# Reshaping an antibody against a DUF982 protein

A tyrosine in a loop between helices marks the site studied here, on a DUF982 domain-containing protein from Rhizobiaceae. In the starting model, every heavy-chain binding loop of an antibody Fv met at this residue, while the light chain lay against the neighbouring helices. Nothing here was measured: the structures were computed, and each verdict on binding was inferred from them.

Target sequence: MLSVIWDNALAILLPGMPRAMEIKDPRNAMFVLAEKWPVTYGRAFQRALAFCAKAIEGKCSPSKARLAFLAAAREANVVVVR

Starting antibody: VH: QVQLVQSGAEVKKPGSSVKVSCKASGGSFRNSVFSWVRQAPGQGLEWMGWIYPKDGDTNYAQKFQGRVIITADESSNTAYMELNSLKSEDTAVYYCAKSPARRRSGGSNDTRGAFNIWGQGTMVTVSS VL: DIVLTQTPLSLPVSLGDQASISCRSSQSNPIFPFLSSLHWYLQKPGQSPKLLIYKVSNRASGVPDRFSGSGSGTDFTLKISRVEAEDLGVYFCSQSNLLSSTTFGAGTKLELK

Modelled complex:
């Protein structure tokens, strides 16, 4: 599987974590949404999972998945550092 | 104490519709996910769909897409399931069930996707 | 669609026996296995289902430690170390996925010989 990497990695600060976490691609974003996110439901959360999966499958642009992830961060009040 | 109390049994004719209510008490209604699961007599469990009341998002099982409507009313802490175009095969006990939408502090022990609270069930009988 | 196959469909036991129930997922190729979780429920006669085990091996609140779950990939097992009368009923496995639907197995009836 070819790597689908964002041009510029994101950095987020999850609730209760002392340091920001780097998110560099849609697969990394999906894992964080599934395993570390403060919520497991929500429109933006669901869209971020779906677009990241589509981006990995080559069915949408990595940029669209990145924007969907940023919207999920806003929905969940997850701070985006970079 | 979180409880889910459902509306009473119903007898329906084929071609009609039924709307079952599920009133939640205790806990946070809008930060929970409500699912509907049915069980035909002597049969297993069949998931129908869920609603997240906070944003109204729904997801339906493919089998029921186009026939089921799941809604929620935050003012009464009540979820609803409406099933249209009833057939005799729709005779079943209909359960509502609840999952948490927020991850617990500490993360790894959430009951994500599991139905940790169930209503008492509503028998819907469809007969000609 | 995912199909969950439970075996056996009926499990006759004596009180005090060990019991073992299998659940096999037909999940042919989940690209994202971390999106899925496997759960177990007990439905006693005349009652609503009750959560026993979530995420393969975690006991729900109030569930005795004689219940344990295990498994990985497509093969999962629920074990009861010493069956008690209150354990009788139908056991269902269920697989949930964050992007898709929830599926239940057909059930295993734990009953006295």
């Amino acid at each position: 599987m070819l790597s689908v990497i964002w041009d510029n990695a994101l950095a987020i600060l999850l609730p209760g974590m002392p340091r920001a976490m780097e998110i560099k691609d849609p697969r990394n974003a999906m894992f964080v949404l599934a395993e570390k996110w403060p919520v497991t439901y929500g429109r933006a959360f669901q869209r971020a999972l779906a677009f990241c999966a589509k981006a990995i499958e080559g069915k949408c642009s990595p940029s669209k998945a990145r924007l969907a992830f940023l919207a999920a961060a806003r929905e969940a009040n997850v701070v985006v550092v970079r | 104490q979180v409880q889910l109390v459902q509306s009473g049994a119903e007898v329906k004719k084929p071609g009609s519709s039924v709307k079952v209510s599920c009133k939640a008490s205790g806990g946070s209604f809008r930060n929970s996910v409500f699912s509907w699961v049915r069980q035909a007599p002597g049969q297993g469990l069949e998931w129908m769909g869920w609603i997240y009341p906070k944003d109204g998002d729904t997801n339906y099982a493919q089998k029921f897409q186009g026939r089921v409507i799941i809604t929620a009313d935050e003012s009464s802490n009540t979820a609803y399931m409406e099933l249209n175009s009833l057939k005799s095969e729709d005779t079943a006990v209909y359960y509502c069930a609840k999952s948490p939408a927020r991850r617990r502090s500490g993360g790894s022990n959430d009951t994500r996707g599991a139905f940790n609270i169930w209503g008492q069930g509503t028998m819907v009988t469809v007969s000609s | 669609d995912i199909v969950l196959t439970q075996t056996p469909l009926s499990l006759p036991v004596s009180l005090g026996d060990q019991a073992s129930i299998s659940c096999r997922s037909s999940q042919s190729n989940p690209i994202f296995p971390f999106l899925s979780s496997l759960h177990w429920y007990l439905q006693k006669p005349g009652q609503s289902p009750k959560l026993l085990i979530y995420k393969v091996s975690n006991r729900a609140s109030g569930v005795p430690d004689r219940f344990s779950g295990s498994g990985s990939g497509t093969d999962f097992t629920l074990k009861i170390s010493r069956v008690e009368a209150e354990d009788l009923g139908v056991y269902f496995c269920s697989q949930s996925n964050l992007l898709s639907s929830t599926t239940f197995g057909a059930g295993t009836k734990l009953e006295l010989k």

Antibody residues carry the prefix H: for the heavy chain or L: for the light chain, and target residues, such as that tyrosine, Y41, carry none. Numbering runs sequentially along each chain rather than following an antibody scheme. Each mutant was made from, and compared with, the working design, meaning the best one up to that point.

1. L:L35Y put a tyrosine in place of a CDR-L1 leucine that rested against M30, on a target helix. Predicted binding was weaker. The mutant could not be placed on the target with confidence, so its contacts offered no explanation, although the larger ring may have been hard to fit beside the methionine.

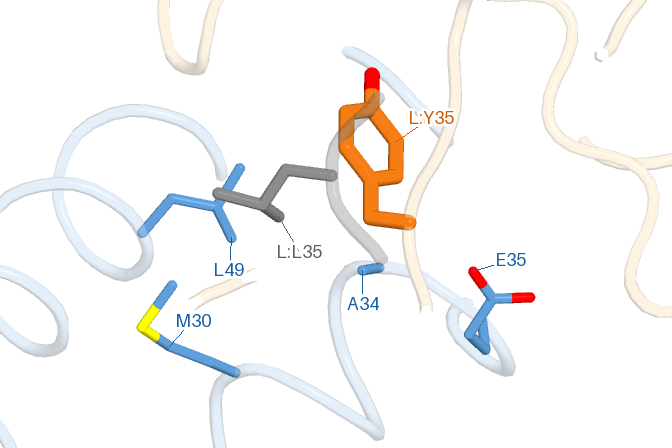
L:L35Y near target M30, A34, E35 and L49, with the old side chain in gray, the new one in orange and target residues in blue. Only one of the repeated predictions is pictured each time, with dashes for its possible hydrogen bonds; the discussion ignores those that don't recur across predictions.

2. L:F34R replaced the adjacent phenylalanine, whose ring lay across M30, F31 and A34. The mutant scored below the working design. The arginine kept contact with F31 and reached E35, but it formed no salt bridge there and left M30 and A34 behind. A charged group was probably a poor substitute for an aromatic ring on this nonpolar patch.

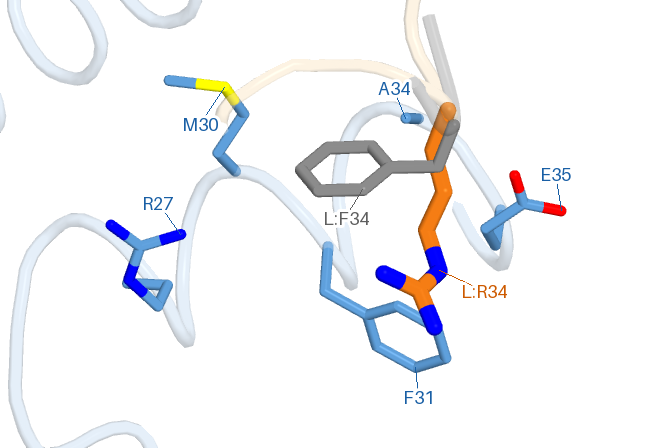
L:F34R with target R27, M30, F31, A34 and E35.

3. L:I31L moved the branch point of a CDR-L1 side chain that only grazed R27 and E57. Predicted binding was essentially unchanged, and the isoleucine stayed. The leucine touched M1 and its backbone hydrogen-bonded to R27, while across the interface H:D55 stopped packing against R43. These gains and losses may have cancelled.

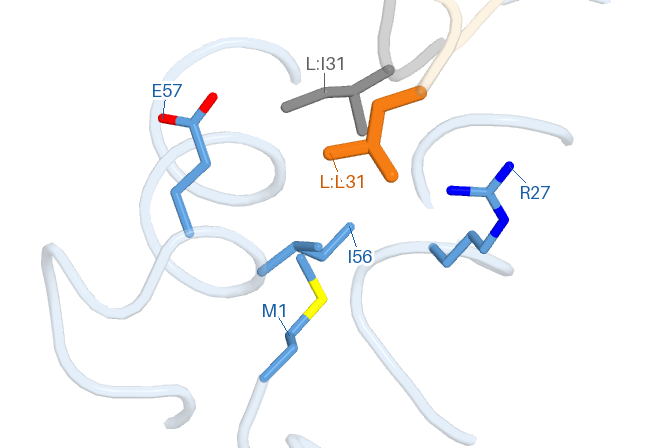
L:I31L with target M1, R27, I56 and E57.

4. H:D57E lengthened a CDR-H2 aspartate that both leaned on R43 and formed a salt bridge with it. This mutant scored about level with the working design and was not kept. Glutamate preserved the salt bridge without the packing, which suggested that the exact reach of the acid mattered little.

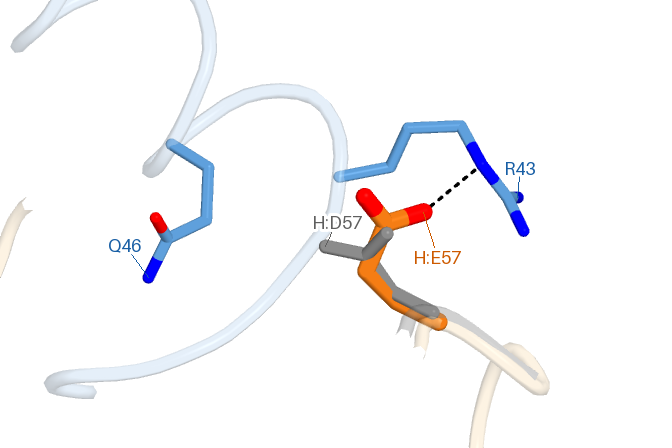
H:D57E beside target R43 and Q46.

5. L:L99Y introduced an aromatic ring in CDR-L3, where the leucine sat against the helical residues L49 and A50. The predicted effect was negative. Tyrosine still touched L49 but no longer A50, so its flat, longer side chain seemed to follow this surface less closely.

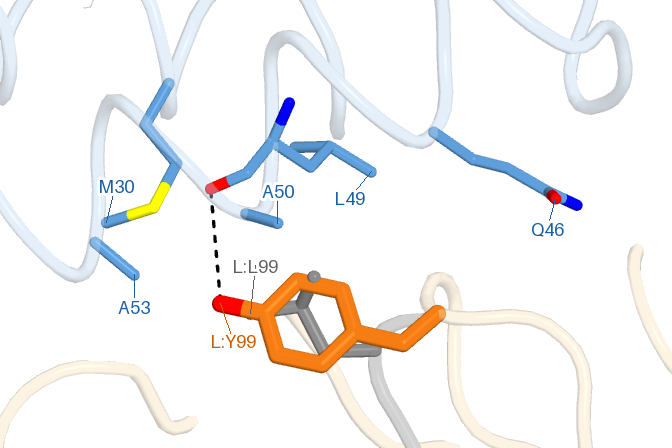
L:L99Y with target M30, Q46, L49, A50 and A53.

6. L:L99V tried a smaller side chain in place of the same leucine over L49 and A50. It was predicted to weaken binding. No reliable arrangement of the complex emerged, leaving the valine's contacts unknown. With both a larger and a smaller residue faring worse, leucine's particular length and shape probably suited this spot.

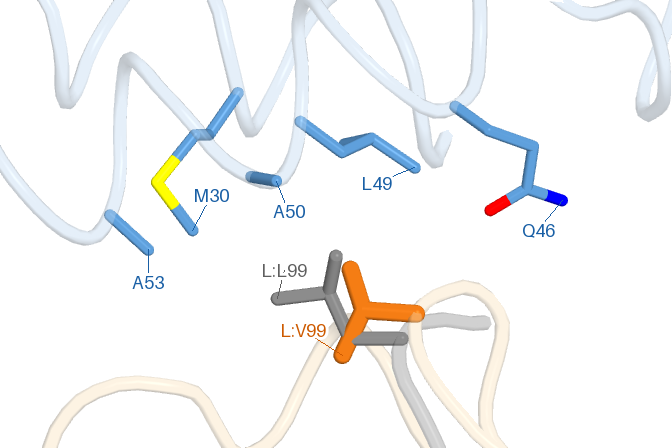
L:L99V with target M30, Q46, L49, A50 and A53.

7. H:D57S swapped the aspartate that paired with and packed against R43 for a small, neutral residue. Predicted binding was stronger, and this mutant became the working design. Serine stayed against R43 with no salt bridge. Since both acids had made that bridge and neither matched serine, the charge pair may not have repaid the cost of drawing a carboxylate out of water.

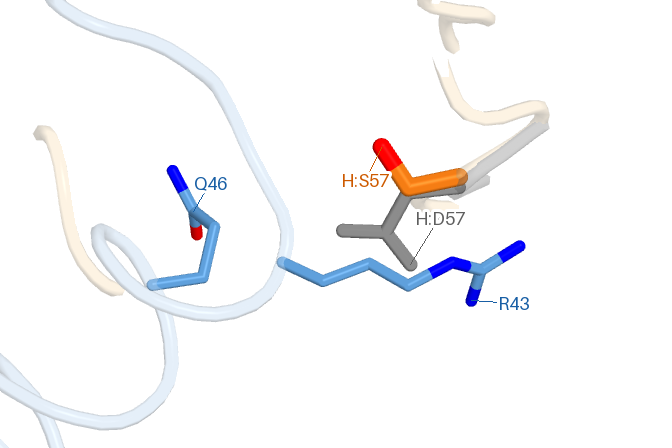
H:D57S beside target R43 and Q46.

8. H:D55N neutralised another CDR-H2 aspartate, which lay close to the like charge of E75. That aspartate packed against R43, hydrogen-bonded to it through its own backbone, and also bonded to the backbone of R43. The mutant scored far below the working design. Of those links, asparagine kept only the bond from its own backbone. Elsewhere, H:S57 came away from R43, H:R103 lost its hydrogen bond to the A34 backbone, and H:R112 lost its salt bridge with E35. New packing of H:R102 on V39 and H:R112 on T40 did not compensate. The aspartate's grip on the target backbone likely helped position the heavy chain, outweighing any repulsion from E75.

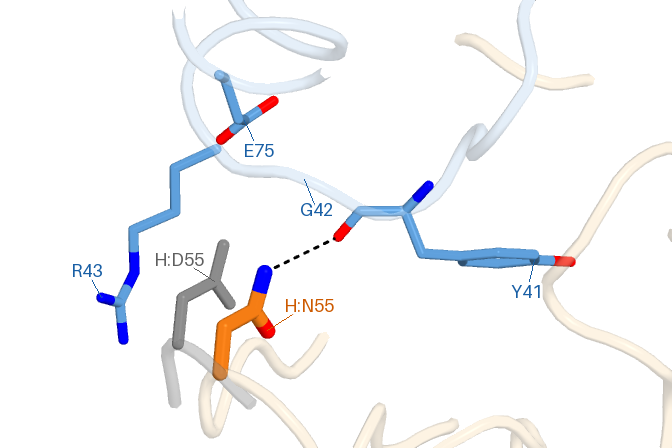
H:D55N with target Y41, G42, R43 and E75.

9. H:G113R added a long, charged side chain in CDR-H3, where glycine had only brushed Y41. The predicted effect was positive, and the change joined H:D57S in the working design. The arginine lay against Y41 and hydrogen-bonded to Y41, Q46 and the backbone of T40. It apparently filled unused space, bringing hydrogen-bond donors within reach of acceptors around the central tyrosine.

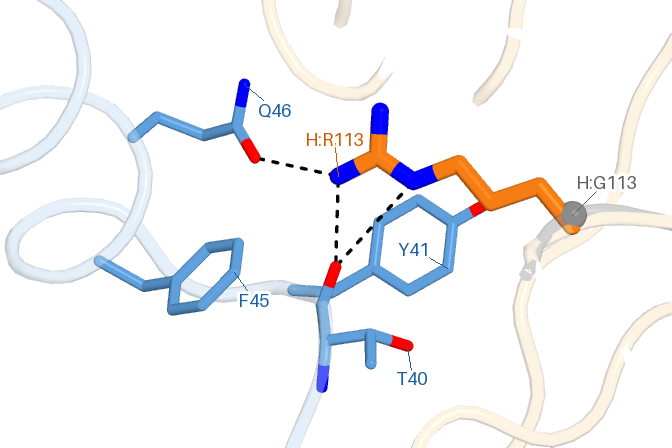
H:G113R with target T40, Y41, F45 and Q46.

10. H:G106Y placed a ring at another CDR-H3 glycine, one with no lasting contact with the target. The predicted effect was neutral, so the glycine remained. Tyrosine found no stable partner either. H:R103 traded a hydrogen bond to the backbone of E35 for one to that of L33, and H:R113 lost its bond to Y41. The added bulk was probably too far from the target to be useful.

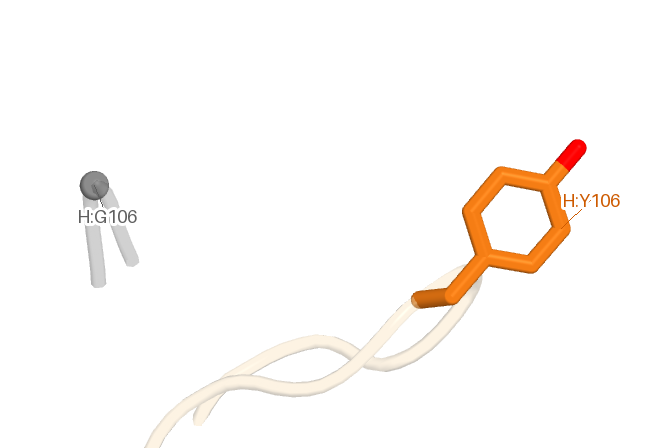
H:G106Y, with the old binder laid onto the new pose and no target residue near enough to draw.

11. H:D110P put proline into CDR-H3 at an aspartate that made only glancing contact with A34 and T40. Predicted binding was much weaker. The proline packed against T40, and L:F34 gained contact with E35. However, H:R103 lost both its bond to the A34 backbone and its packing on E35, and the salt bridge from H:R112 to E35 disappeared. Proline's rigid backbone, or the loss of the aspartate, may have altered the loop shape that presented these arginines.

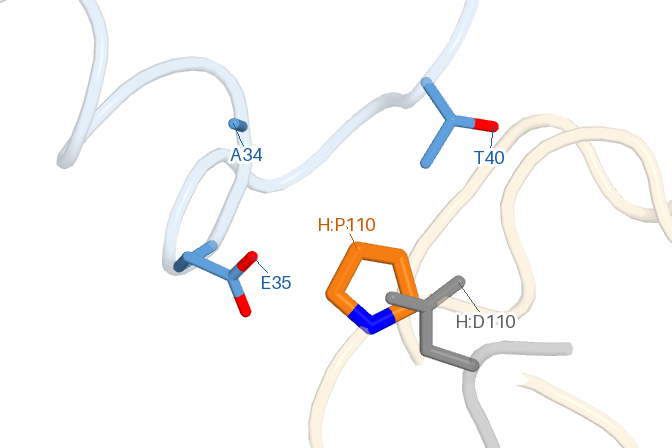
H:D110P with target A34, E35 and T40.

12. H:R102Y exchanged a CDR-H3 arginine that skimmed P38 and V39 for a tyrosine. The mutant scored about the same as the working design and was set aside. The ring made only faint contact with P38, V39 and T40. Neither side chain engaged the target loop firmly, which likely explained the tolerance for such different chemistry.

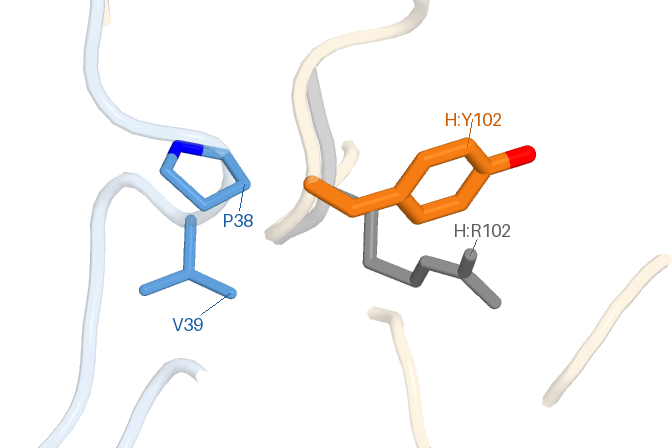
H:R102Y beside target P38 and V39.

13. L:L98Y enlarged a CDR-L3 leucine that touched A34 and hydrogen-bonded through its backbone to Q46. The change was predicted to weaken binding sharply. Tyrosine gave up both contacts and settled against M30, A50 and A53 instead. Although H:R112 gained a bond to the A34 backbone, H:R113 lost its bonds to T40 and Y41 along with its packing on Y41. Accommodating the ring may have shifted the antibody enough to loosen the heavy chain's hold.

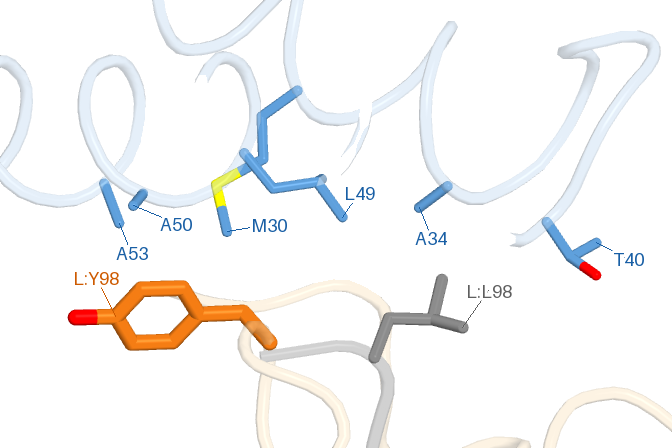
L:L98Y with target M30, A34, T40, L49, A50 and A53.

14. H:V33A trimmed a CDR-H1 valine that pressed against Y41. The mutant scored above the working design and took its place. Alanine still packed against Y41, while H:R113 lost its hydrogen bond to that residue. The contacts alone did not explain the gain, though a smaller neighbour may have given the tyrosine more room to settle.

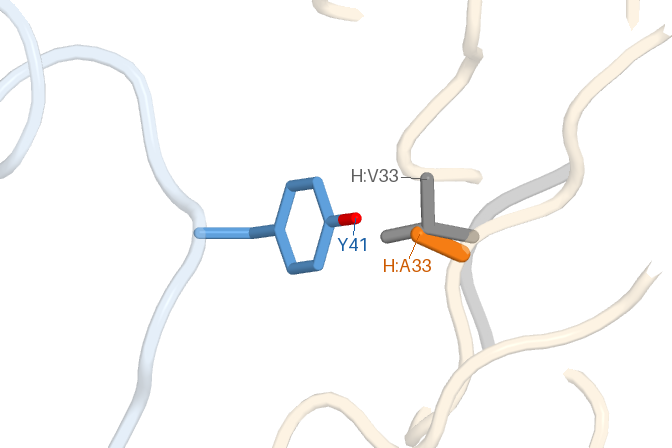
H:V33A beside target Y41.

15. L:S96T added a methyl group to a CDR-L3 serine that had no consistent contact with the target. Predicted binding was weaker, and the serine was retained. Threonine made no consistent contact either, so the cause was not visible at the interface. An indirect effect on the loop carrying L:L98 and L:L99 was one possibility.

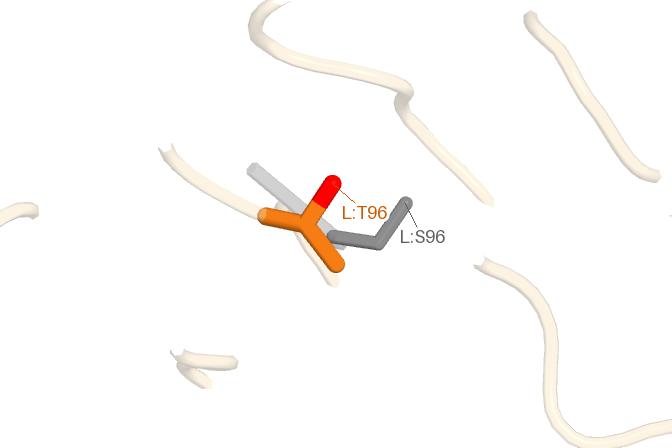
L:S96T, with no target residue near enough to draw.

The best design overall was H:D57S + H:G113R + H:V33A. It scored far above the starting antibody, and its interface was predicted with confidence.

Final antibody: VH: QVQLVQSGAEVKKPGSSVKVSCKASGGSFRNSAFSWVRQAPGQGLEWMGWIYPKDGSTNYAQKFQGRVIITADESSNTAYMELNSLKSEDTAVYYCAKSPARRRSGGSNDTRRAFNIWGQGTMVTVSS VL: DIVLTQTPLSLPVSLGDQASISCRSSQSNPIFPFLSSLHWYLQKPGQSPKLLIYKVSNRASGVPDRFSGSGSGTDFTLKISRVEAEDLGVYFCSQSNLLSSTTFGAGTKLELK

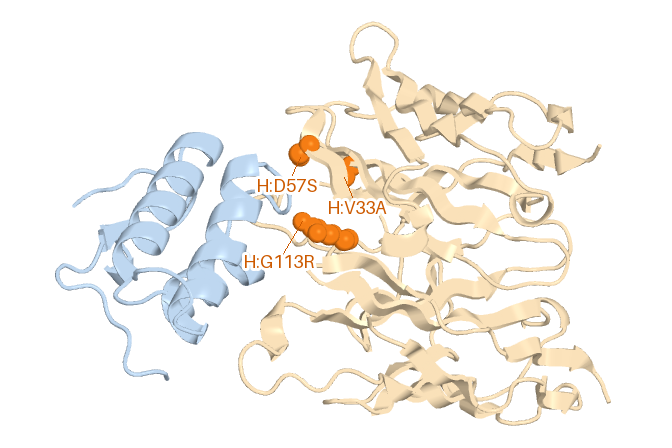
The whole final complex, with the target in pale blue, the antibody in pale orange and the side chains that differ from the start as orange spheres.

For this target, the predictions favored a binder that surrounded Y41 and hydrogen-bonded to the backbone nearby. The aromatic H:W50 and H:Y52 and the small H:A101 lay against the tyrosine, though none was varied. Beside it, alanine was preferred to valine at H:33, and arginine to glycine at H:113, where the long side chain also reached T40 and Q46. At R43, the preferred pairing was aspartate at H:55, bonding to the target backbone, with a small, neutral serine at H:57. H:R103 held the stretch from A34 to P38 and H:R112 paired with E35, and both lost contacts in two of the three largest predicted setbacks.

On the helices, the predictions favored nonpolar side chains of the original size: phenylalanine at L:34 over M30 and F31, and leucines at L:35, L:98 and L:99 against M30, A34, L49 and A50. The untested L:F32 extended that cover to A53 and I56. The changes to avoid were tyrosine at any of those leucines, valine at L:99, arginine at L:34, asparagine at H:55, proline at H:110 and threonine at L:96. The last two showed that a position with little or no target contact could still matter to predicted binding, whereas the changes tried at L:31, H:102 and H:106 made little difference.